Interviewer: The target is a pyridoxamine 5'-phosphate oxidase family protein from Candidatus Bathyarchaeota archaeon.

Target sequence: MPLPKHVQDLFNDFSAVKVLATKTGDLLHVIPVGSMCAPDVNTIALASVFMRETHENLVRARETGEKVSTLVVKASPREMLFLGYQVRCKVKGFETSGPIYENISEALRGMGLKVNGVWILEPLEVYDQSPGPNVGKRIA

Starting binder: SSSKINMSPEEIKEFLKFVSFVFKELGADSDKIVKHFEKAIKTGSADKLAAAINFFFGLIDPPIFKDAYKKAMKKMKQ

Backbone model:
Amino acid sequence: MPLPKHVQDLFNDFSAVKVLATKTGDLLHVIPVGSMCAPDVNTIALASVFMRETHENLVRARETGEKVSTLVVKASPREMLFLGYQVRCKVKGFETSGPIYENISEALRGMGLKVNGVWILEPLEVYDQSPGPNVGKRIA
Amino acid sequence: SSSKINMSPEEIKEFLKFVSFVFKELGADSDKIVKHFEKAIKTGSADKLAAAINFFFGLIDPPIFKDAYKKAMKKMKQ
Repeated sequence: MPLPKHVQDLFNDFSAVKVLATKTGDLLHVIPVGSMCAPDVNTIALASVFMRETHENLVRARETGEKVSTLVVKASPREMLFLGYQVRCKVKGFETSGPIYENISEALRGMGLKVNGVWILEPLEVYDQSPGPNVGKRIA
Repeated sequence: SSSKINMSPEEIKEFLKFVSFVFKELGADSDKIVKHFEKAIKTGSADKLAAAINFFFGLIDPPIFKDAYKKAMKKMKQ
């Protein structure tokens, strides 16, 4: 399911907060993931730099087909708006080569960070979490 | 209202020292990371500083951060 362009743009906005929810057994594990971005409309990517439990949860979700959830949010004080989107994803794989990996790894190395690999997520369902007429609704 | 950074020069110095110690403990190039924070602080924008904080500290799973934080705080006291 392709991301709407404005959702992709928000994932690629450095000032937006990106959140990943995974499961650890019966418990929810919810963390911010600063490296999360959308390299194309069919892909949400995040770098493994200092991961442990999150990495293990993503390995497990890839193996079981269990979905994971992402949230991207940004406050817009000038417009008095909260922008928010939830994207439920399938975990496709963990890349240590290829163009998505190379682009993210090069960018983070320039920021002083060594990337162990890049998790690739496939968007399945996009929900609008912004205040307004579409709040809570599936938009893709 | 204005989203300006409200930190004294002393507070900025201590914050950058903390950033340096944390990311050094994690094995990153702490000098490059500190430079990114310096650029964000120079803008005077609280939003740009918050974005840098969210990005860099959002790379770290909590148990890894807890260990690095403890070691960094010991160094802050020296």

Designer: Every structure and binding outcome here is a computed prediction, not a measurement.

Interviewer: The first candidate changes the binder with Asp47→Glu in helix 3 and Pro63→Glu in helix 4. Neither original residue steadily touches the target. Should I expect a boost in binding?

Designer: Yes, a boost is predicted, and this becomes the parent for further changes. Glu47 only grazes the target, but Glu63 rests against target Arg52 and hydrogen-bonds to the backbone of target Glu53. Those contacts plausibly outweigh sitting near Glu53's negative charge.

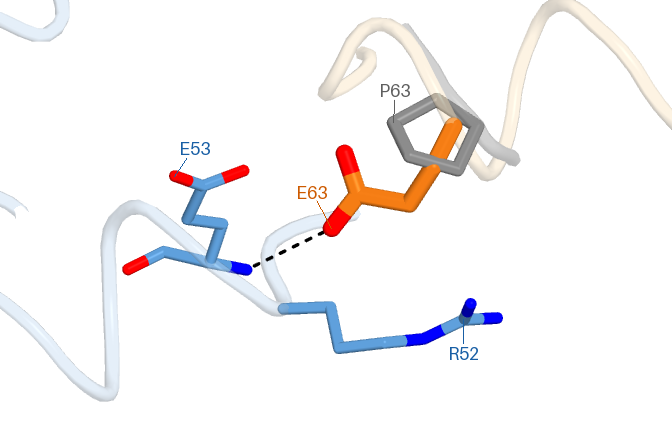
Pro63→Glu beside target Arg52 and Glu53, with the old side chain gray, the new one orange and target residues blue. In every panel, a dashed line is a polar contact in that particular model; some don't hold up in repeat predictions, and the text doesn't count them.

Interviewer: Loop residue Asp29 meets target Gly112 through packing and a backbone hydrogen bond. Would Asp29→Glu, with Glu63→Pro beside target Arg52, be a gain or a loss?

Designer: A predicted loss, so the parent stays. Glu29 keeps both contacts, while Pro63 gives up its hold on the target, making it the likelier cause.

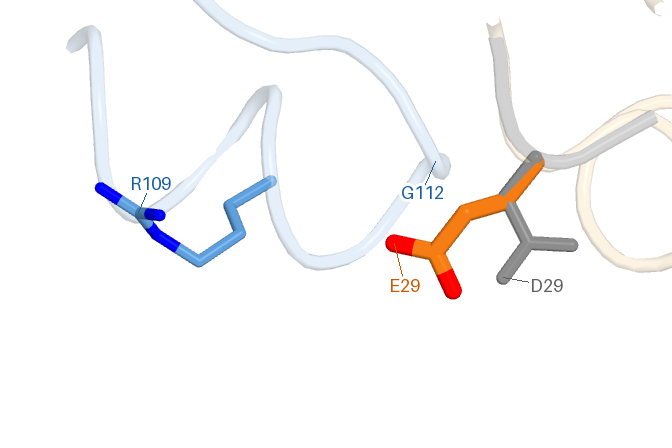
Asp29→Glu with target Arg109 and Gly112.

Interviewer: Take Ala51→Gly, Glu63→Asp and Asp67→Lys. Ala51, in helix 3, lies against target Phe14 and Ser15, Glu63 meets target Arg52 and Glu53, and Asp67 has no steady partner. Worth pursuing?

Designer: Not for binding, which is modelled as about unchanged. Asp63 forms a salt bridge with target Arg52, but Lys67 puts a positive charge nearby and Gly51 loses most of its packing. The effects may cancel.

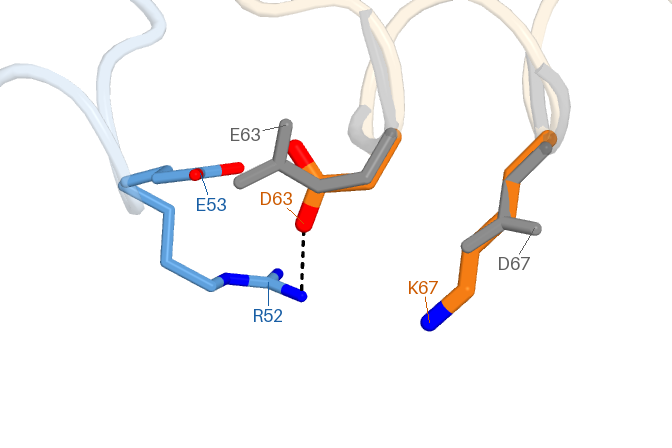
Glu63→Asp and Asp67→Lys with target Arg52 and Glu53.

Interviewer: Now Ala51→Gly comes with Leu59→Phe and Ile64→His. Leu59, in helix 3, touches target Ser35 and Leu113 and shares a backbone hydrogen bond with target Phe50. Ile64, in helix 4, covers target Phe50, Met51 and Arg52. Which binds more tightly, this or the parent?

Designer: The parent, by a wide predicted margin. The candidate has no reliable bound structure. Gly51 seems tolerable in the previous candidate, so I suspect crowding by Phe59 or poorer packing by the more polar His64.

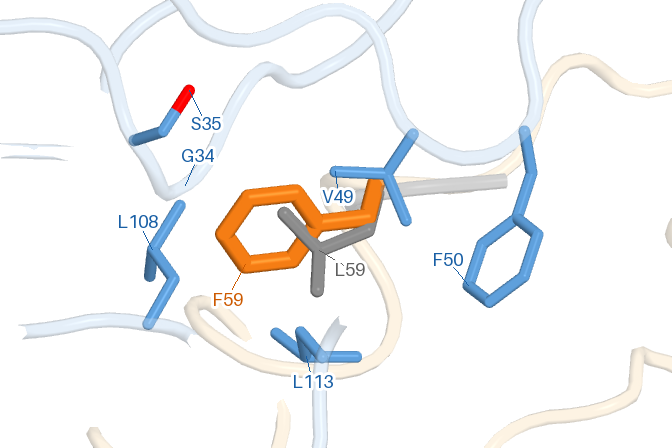
Leu59→Phe with target Gly34, Ser35, Val49, Phe50, Leu108 and Leu113.

Interviewer: Ile33, in helix 2, grazes target Met111, Gly112 and Leu113, and Phe56, in helix 3, leans on that methionine and leucine. Should I worry that Ile33→Arg with Phe56→Asp wrecks binding?

Designer: Yes, it is predicted to be far worse, with no convincing placement on the target. Both changes bring charge to a greasy patch, where shedding water is probably too costly.

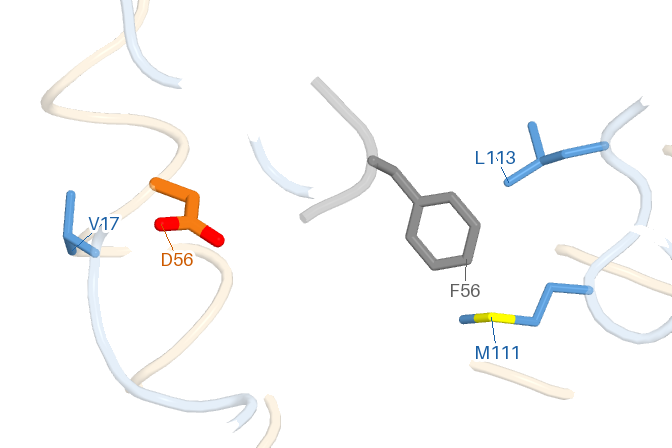
Phe56→Asp laid onto the parent's pose, with target Val17, Met111 and Leu113.

Interviewer: Should I expect a boost from Ser2→Asn, His36→Glu and Ala52→Thr? His36, in helix 2, touches target Met111, while Ser2 and Ala52 just brush target Arg78 and Phe14, respectively.

Designer: Yes, a boost is likely, and this is the new parent. All three positions keep the same contacts, so those don't explain the gain.

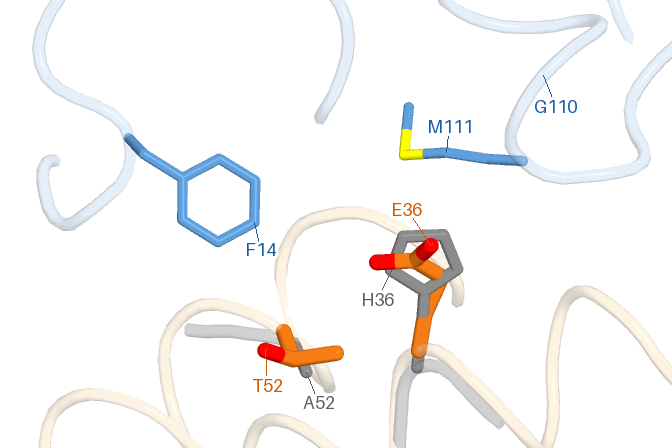
His36→Glu and Ala52→Thr with target Phe14, Gly110 and Met111.

Interviewer: Ala51 sits against target Phe14 and Ser15, and loop residue Ile60 against target Phe50. Would Ala51→Ile with Ile60→Leu be a gain or a loss?

Designer: A large predicted loss. Both keep their partners, but the binder's Leu59 loses target Ser35 and its backbone bond to target Phe50. Extra bulk at 51 or a different shape at 60 may displace the end of helix 3.

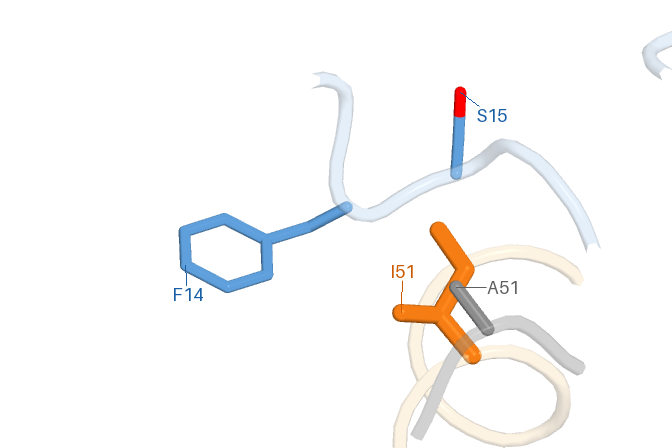
Ala51→Ile with target Phe14 and Ser15.

Interviewer: Is Ser3→Glu with Glu63→Asp worth pursuing? Ser3 skims target Arg78, and Glu63 bonds to the backbone of target Glu53.

Designer: Not for binding; the prediction is about level, so the parent stays. Glu3 makes no steady contact. Asp63 trades the backbone bond for packing and a salt bridge with target Arg52, apparently an even exchange.

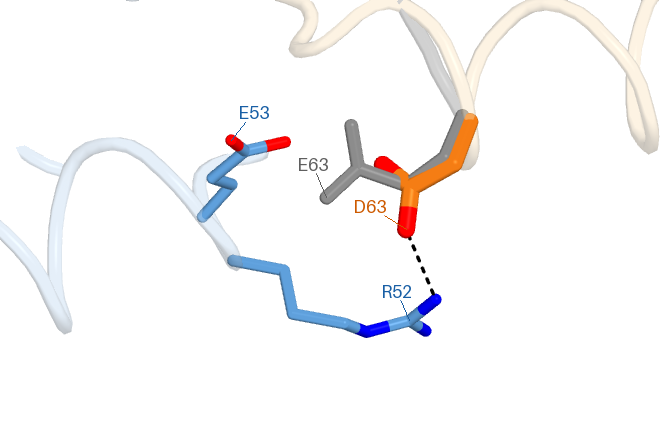
Glu63→Asp with target Arg52 and Glu53.

Interviewer: Compare Glu36→Lys plus Leu59→Ile with the parent, where Glu36 touches target Met111 and Leu59 nestles among target Ser35, Val49 and Leu113. Which binds more tightly?

Designer: The parent is expected to. Lys36 keeps its contact. Ile59 shifts from target Ser35 toward Gly34 and Phe50 and loses the backbone bond to Phe50. Branching close to the backbone may fit poorly here, though the charge reversal at 36 could contribute.

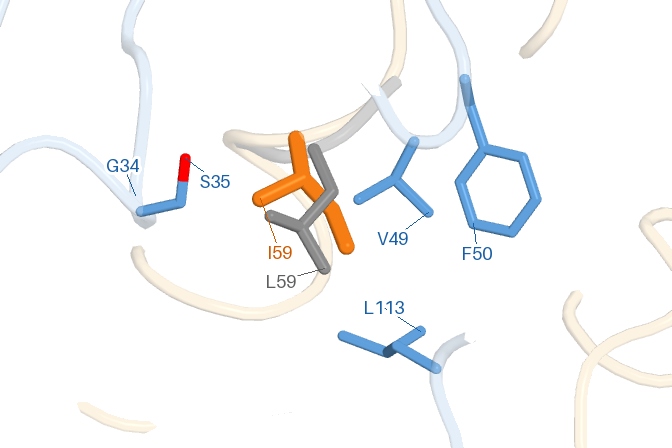
Leu59→Ile with target Gly34, Ser35, Val49, Phe50 and Leu113.

Interviewer: Should I worry about Ser3→Ala, Ala28→Val and Ile64→Leu? Ser3 skims target Arg78, loop residue Ala28 grazes target Phe50, Gly112 and Leu113, and Ile64 covers target Phe50 through Arg52.

Designer: Yes, binding is predicted to worsen. Ala3 has no steady partner, and Leu64 loses target Met51. Val28 presses on target Phe50, but neighboring Asp29 comes away from target Gly112, suggesting that the loop has little spare room.

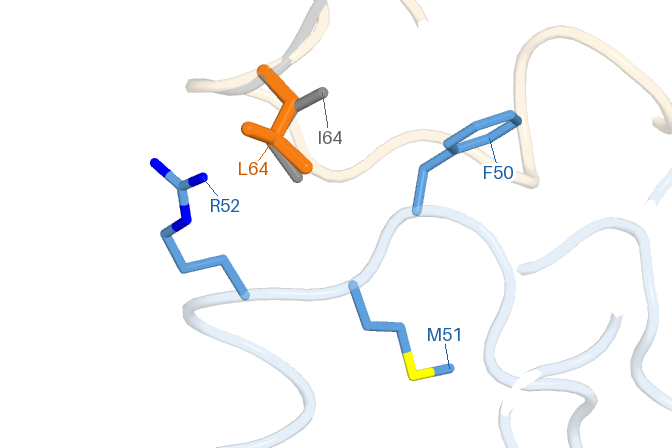
Ile64→Leu with target Phe50, Met51 and Arg52.

Interviewer: Should I expect a boost from Ile33→Val and Lys66→Arg? Ile33 lightly touches target Met111 through Leu113, and Lys66, in helix 4, has no steady partner.

Designer: Yes, a boost is predicted, and both changes carry forward. Their own contacts stay the same, but Phe23, in the binder's helix 1, now reaches target Leu113. The smaller valine may let that patch settle closer, though its effect can't be separated from Arg66's.

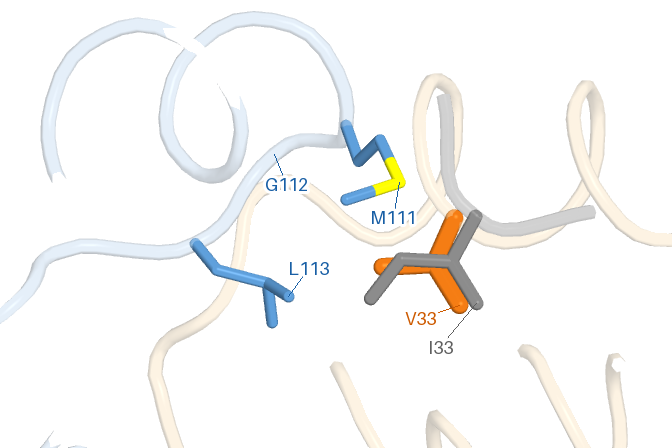
Ile33→Val with target Met111, Gly112 and Leu113.

Interviewer: Val33 grazes that same stretch, while Phe55, in helix 3, contacts target Phe14, Gly34, Ser35, Leu108 and Met111. Would Val33→Met with Phe55→Tyr be a gain or a loss?

Designer: A loss, as modelled. Met33 packs against target Leu113, but the binder's Leu59 loses that contact, and Tyr55 loses target Met111. Methionine may crowd the patch, or the added hydroxyl may suit this largely nonpolar site poorly.

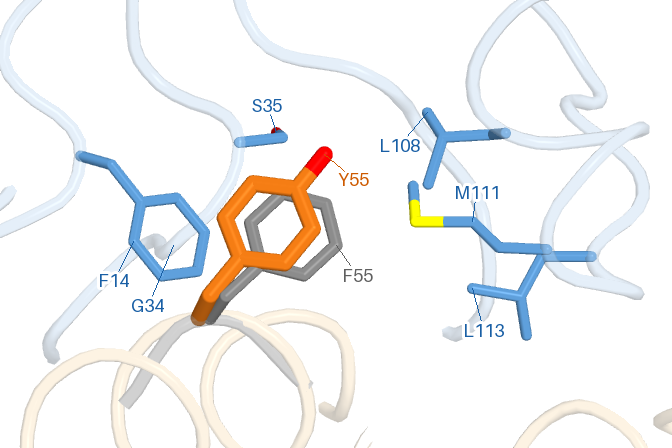
Phe55→Tyr with target Phe14, Gly34, Ser35, Leu108, Met111 and Leu113.

Interviewer: Is Val33→Met with Leu59→Asp worth pursuing? Val33 has only those light contacts, and Leu59 has target Ser35, Val49 and Leu113, plus the backbone bond to Phe50.

Designer: No, predicted binding is far worse. Met33 meets target Gly112 and Leu113. Asp59 hydrogen-bonds to target Gly34 and Ser35 but abandons Val49, Leu113 and the Phe50 bond, and the binder's Gly58 loses its backbone bond to target Gly34. The new polar contacts probably can't repay the lost hydrophobic and backbone contacts.

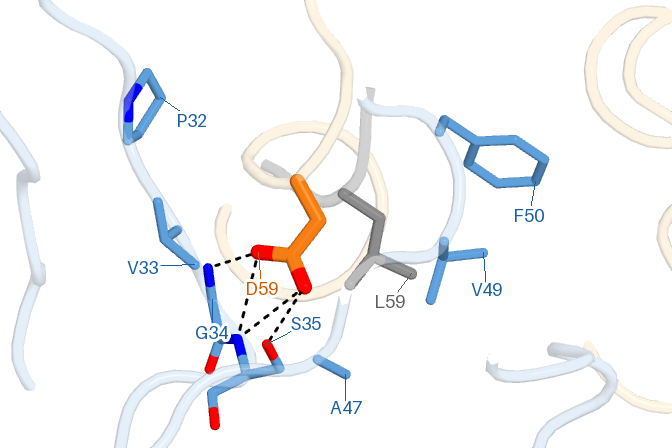
Leu59→Asp with target Pro32, Val33, Gly34, Ser35, Ala47, Val49 and Phe50.

Interviewer: Consider Glu36→Phe, Phe55→Lys and Asp61→Asn. Glu36 and Phe55 share target Met111, and Phe55 also spans target Phe14 and Leu108. Loop residue Asp61 hydrogen-bonds to target Thr54 and the backbone of target Phe50, Arg52, Glu53 and Thr54. Which binds more tightly, candidate or parent?

Designer: The parent is predicted to, by far, and the candidate has no dependable bound arrangement. Lys55 would put charge in a greasy site, and asparagine accepts backbone hydrogen bonds less well than aspartate. Either could be responsible, and Phe36 can't be excluded.

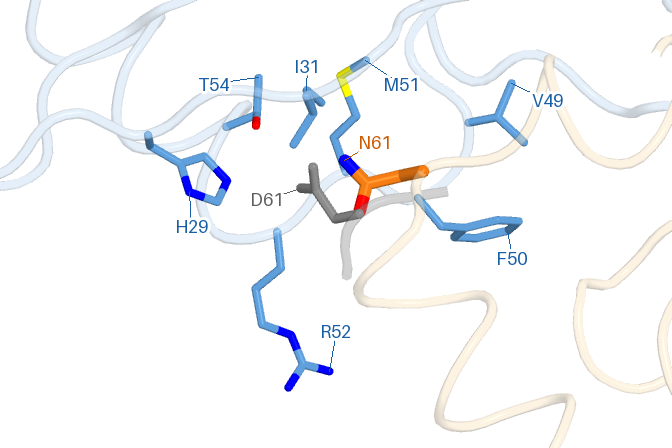
Asp61→Asn with target His29, Ile31, Val49, Phe50, Met51, Arg52 and Thr54.

Interviewer: Ala28 and Val33 both brush target Gly112 and Leu113, and Ala28 also skims target Phe50. Should I worry about Ala28→Asp with Val33→Ile?

Designer: Yes, binding is predicted to fall sharply. Both press closer, and the binder's Phe23 loses target Leu113. Earlier parents accommodate Ile33, so I mainly suspect Asp28, which is larger than alanine and puts charge against target Phe50 and Leu113.

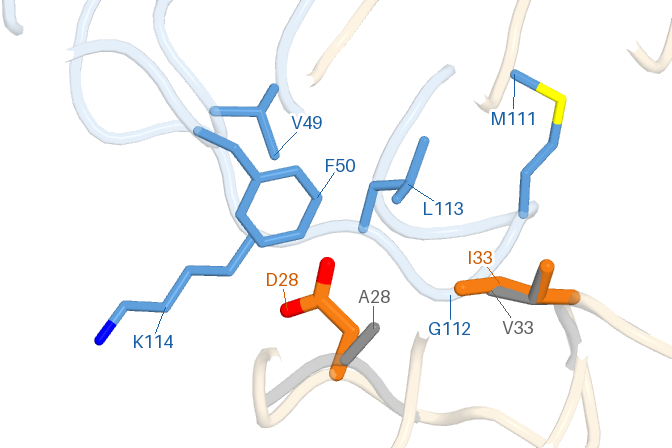
Ala28→Asp and Val33→Ile with target Val49, Phe50, Met111, Gly112, Leu113 and Lys114.

Interviewer: Should I expect a boost from Leu16→Lys, Ser45→Leu and Glu63→Asp? The first two positions lack steady contacts, while Glu63 now has a salt bridge to target Arg52 alongside its Glu53 backbone bond.

Designer: No, expect about the same binding, so the parent stays. Lys16 and Leu45 remain off the interface. Asp63 drops the backbone bond but keeps the salt bridge, suggesting again that either acid serves.

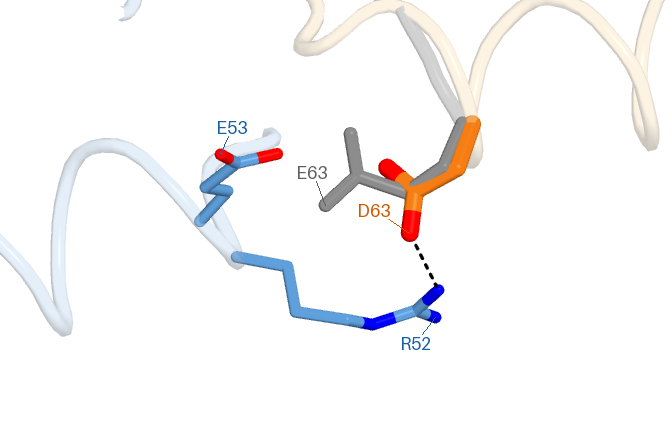
Glu63→Asp with target Arg52 and Glu53.

Interviewer: Which design is best overall?

Designer: The current parent, carrying Ser2→Asn, Ile33→Val, His36→Glu, Asp47→Glu, Ala52→Thr, Pro63→Glu and Lys66→Arg. It is predicted to bind far better than the start, with a confidently modelled interface.

Final binder: SNSKINMSPEEIKEFLKFVSFVFKELGADSDKVVKEFEKAIKTGSAEKLAATINFFFGLIDPEIFRDAYKKAMKKMKQ

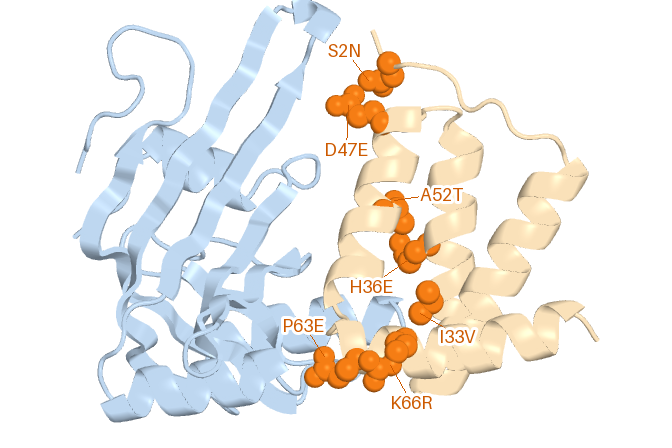
The whole final complex, with the target pale blue, the binder pale orange and side chains that differ from the start as orange spheres.

Interviewer: What does this target want from a binder?

Designer: The predictions favor a snug hydrophobic center: binder Phe55, Phe56 and Leu59 against target Phe14, Val49, Leu108, Met111 and Leu113, with binder Phe23, Leu26, Ile60 and Ile64 around target Phe50. They also favor keeping the backbone bonds from binder Asp29, Gly58 and Leu59, the hydrogen-bond network of Asp61, and an acid at 63 beside target Arg52.

Small side chains look best at binder positions 28, 33 and 51. The predictions disfavor charge at 28, 33, 55, 56 or 59, and even leucine–isoleucine swaps at 59, 60 and 64 appear in poorer candidates. Because every candidate combines changes, these single-position preferences remain inferences.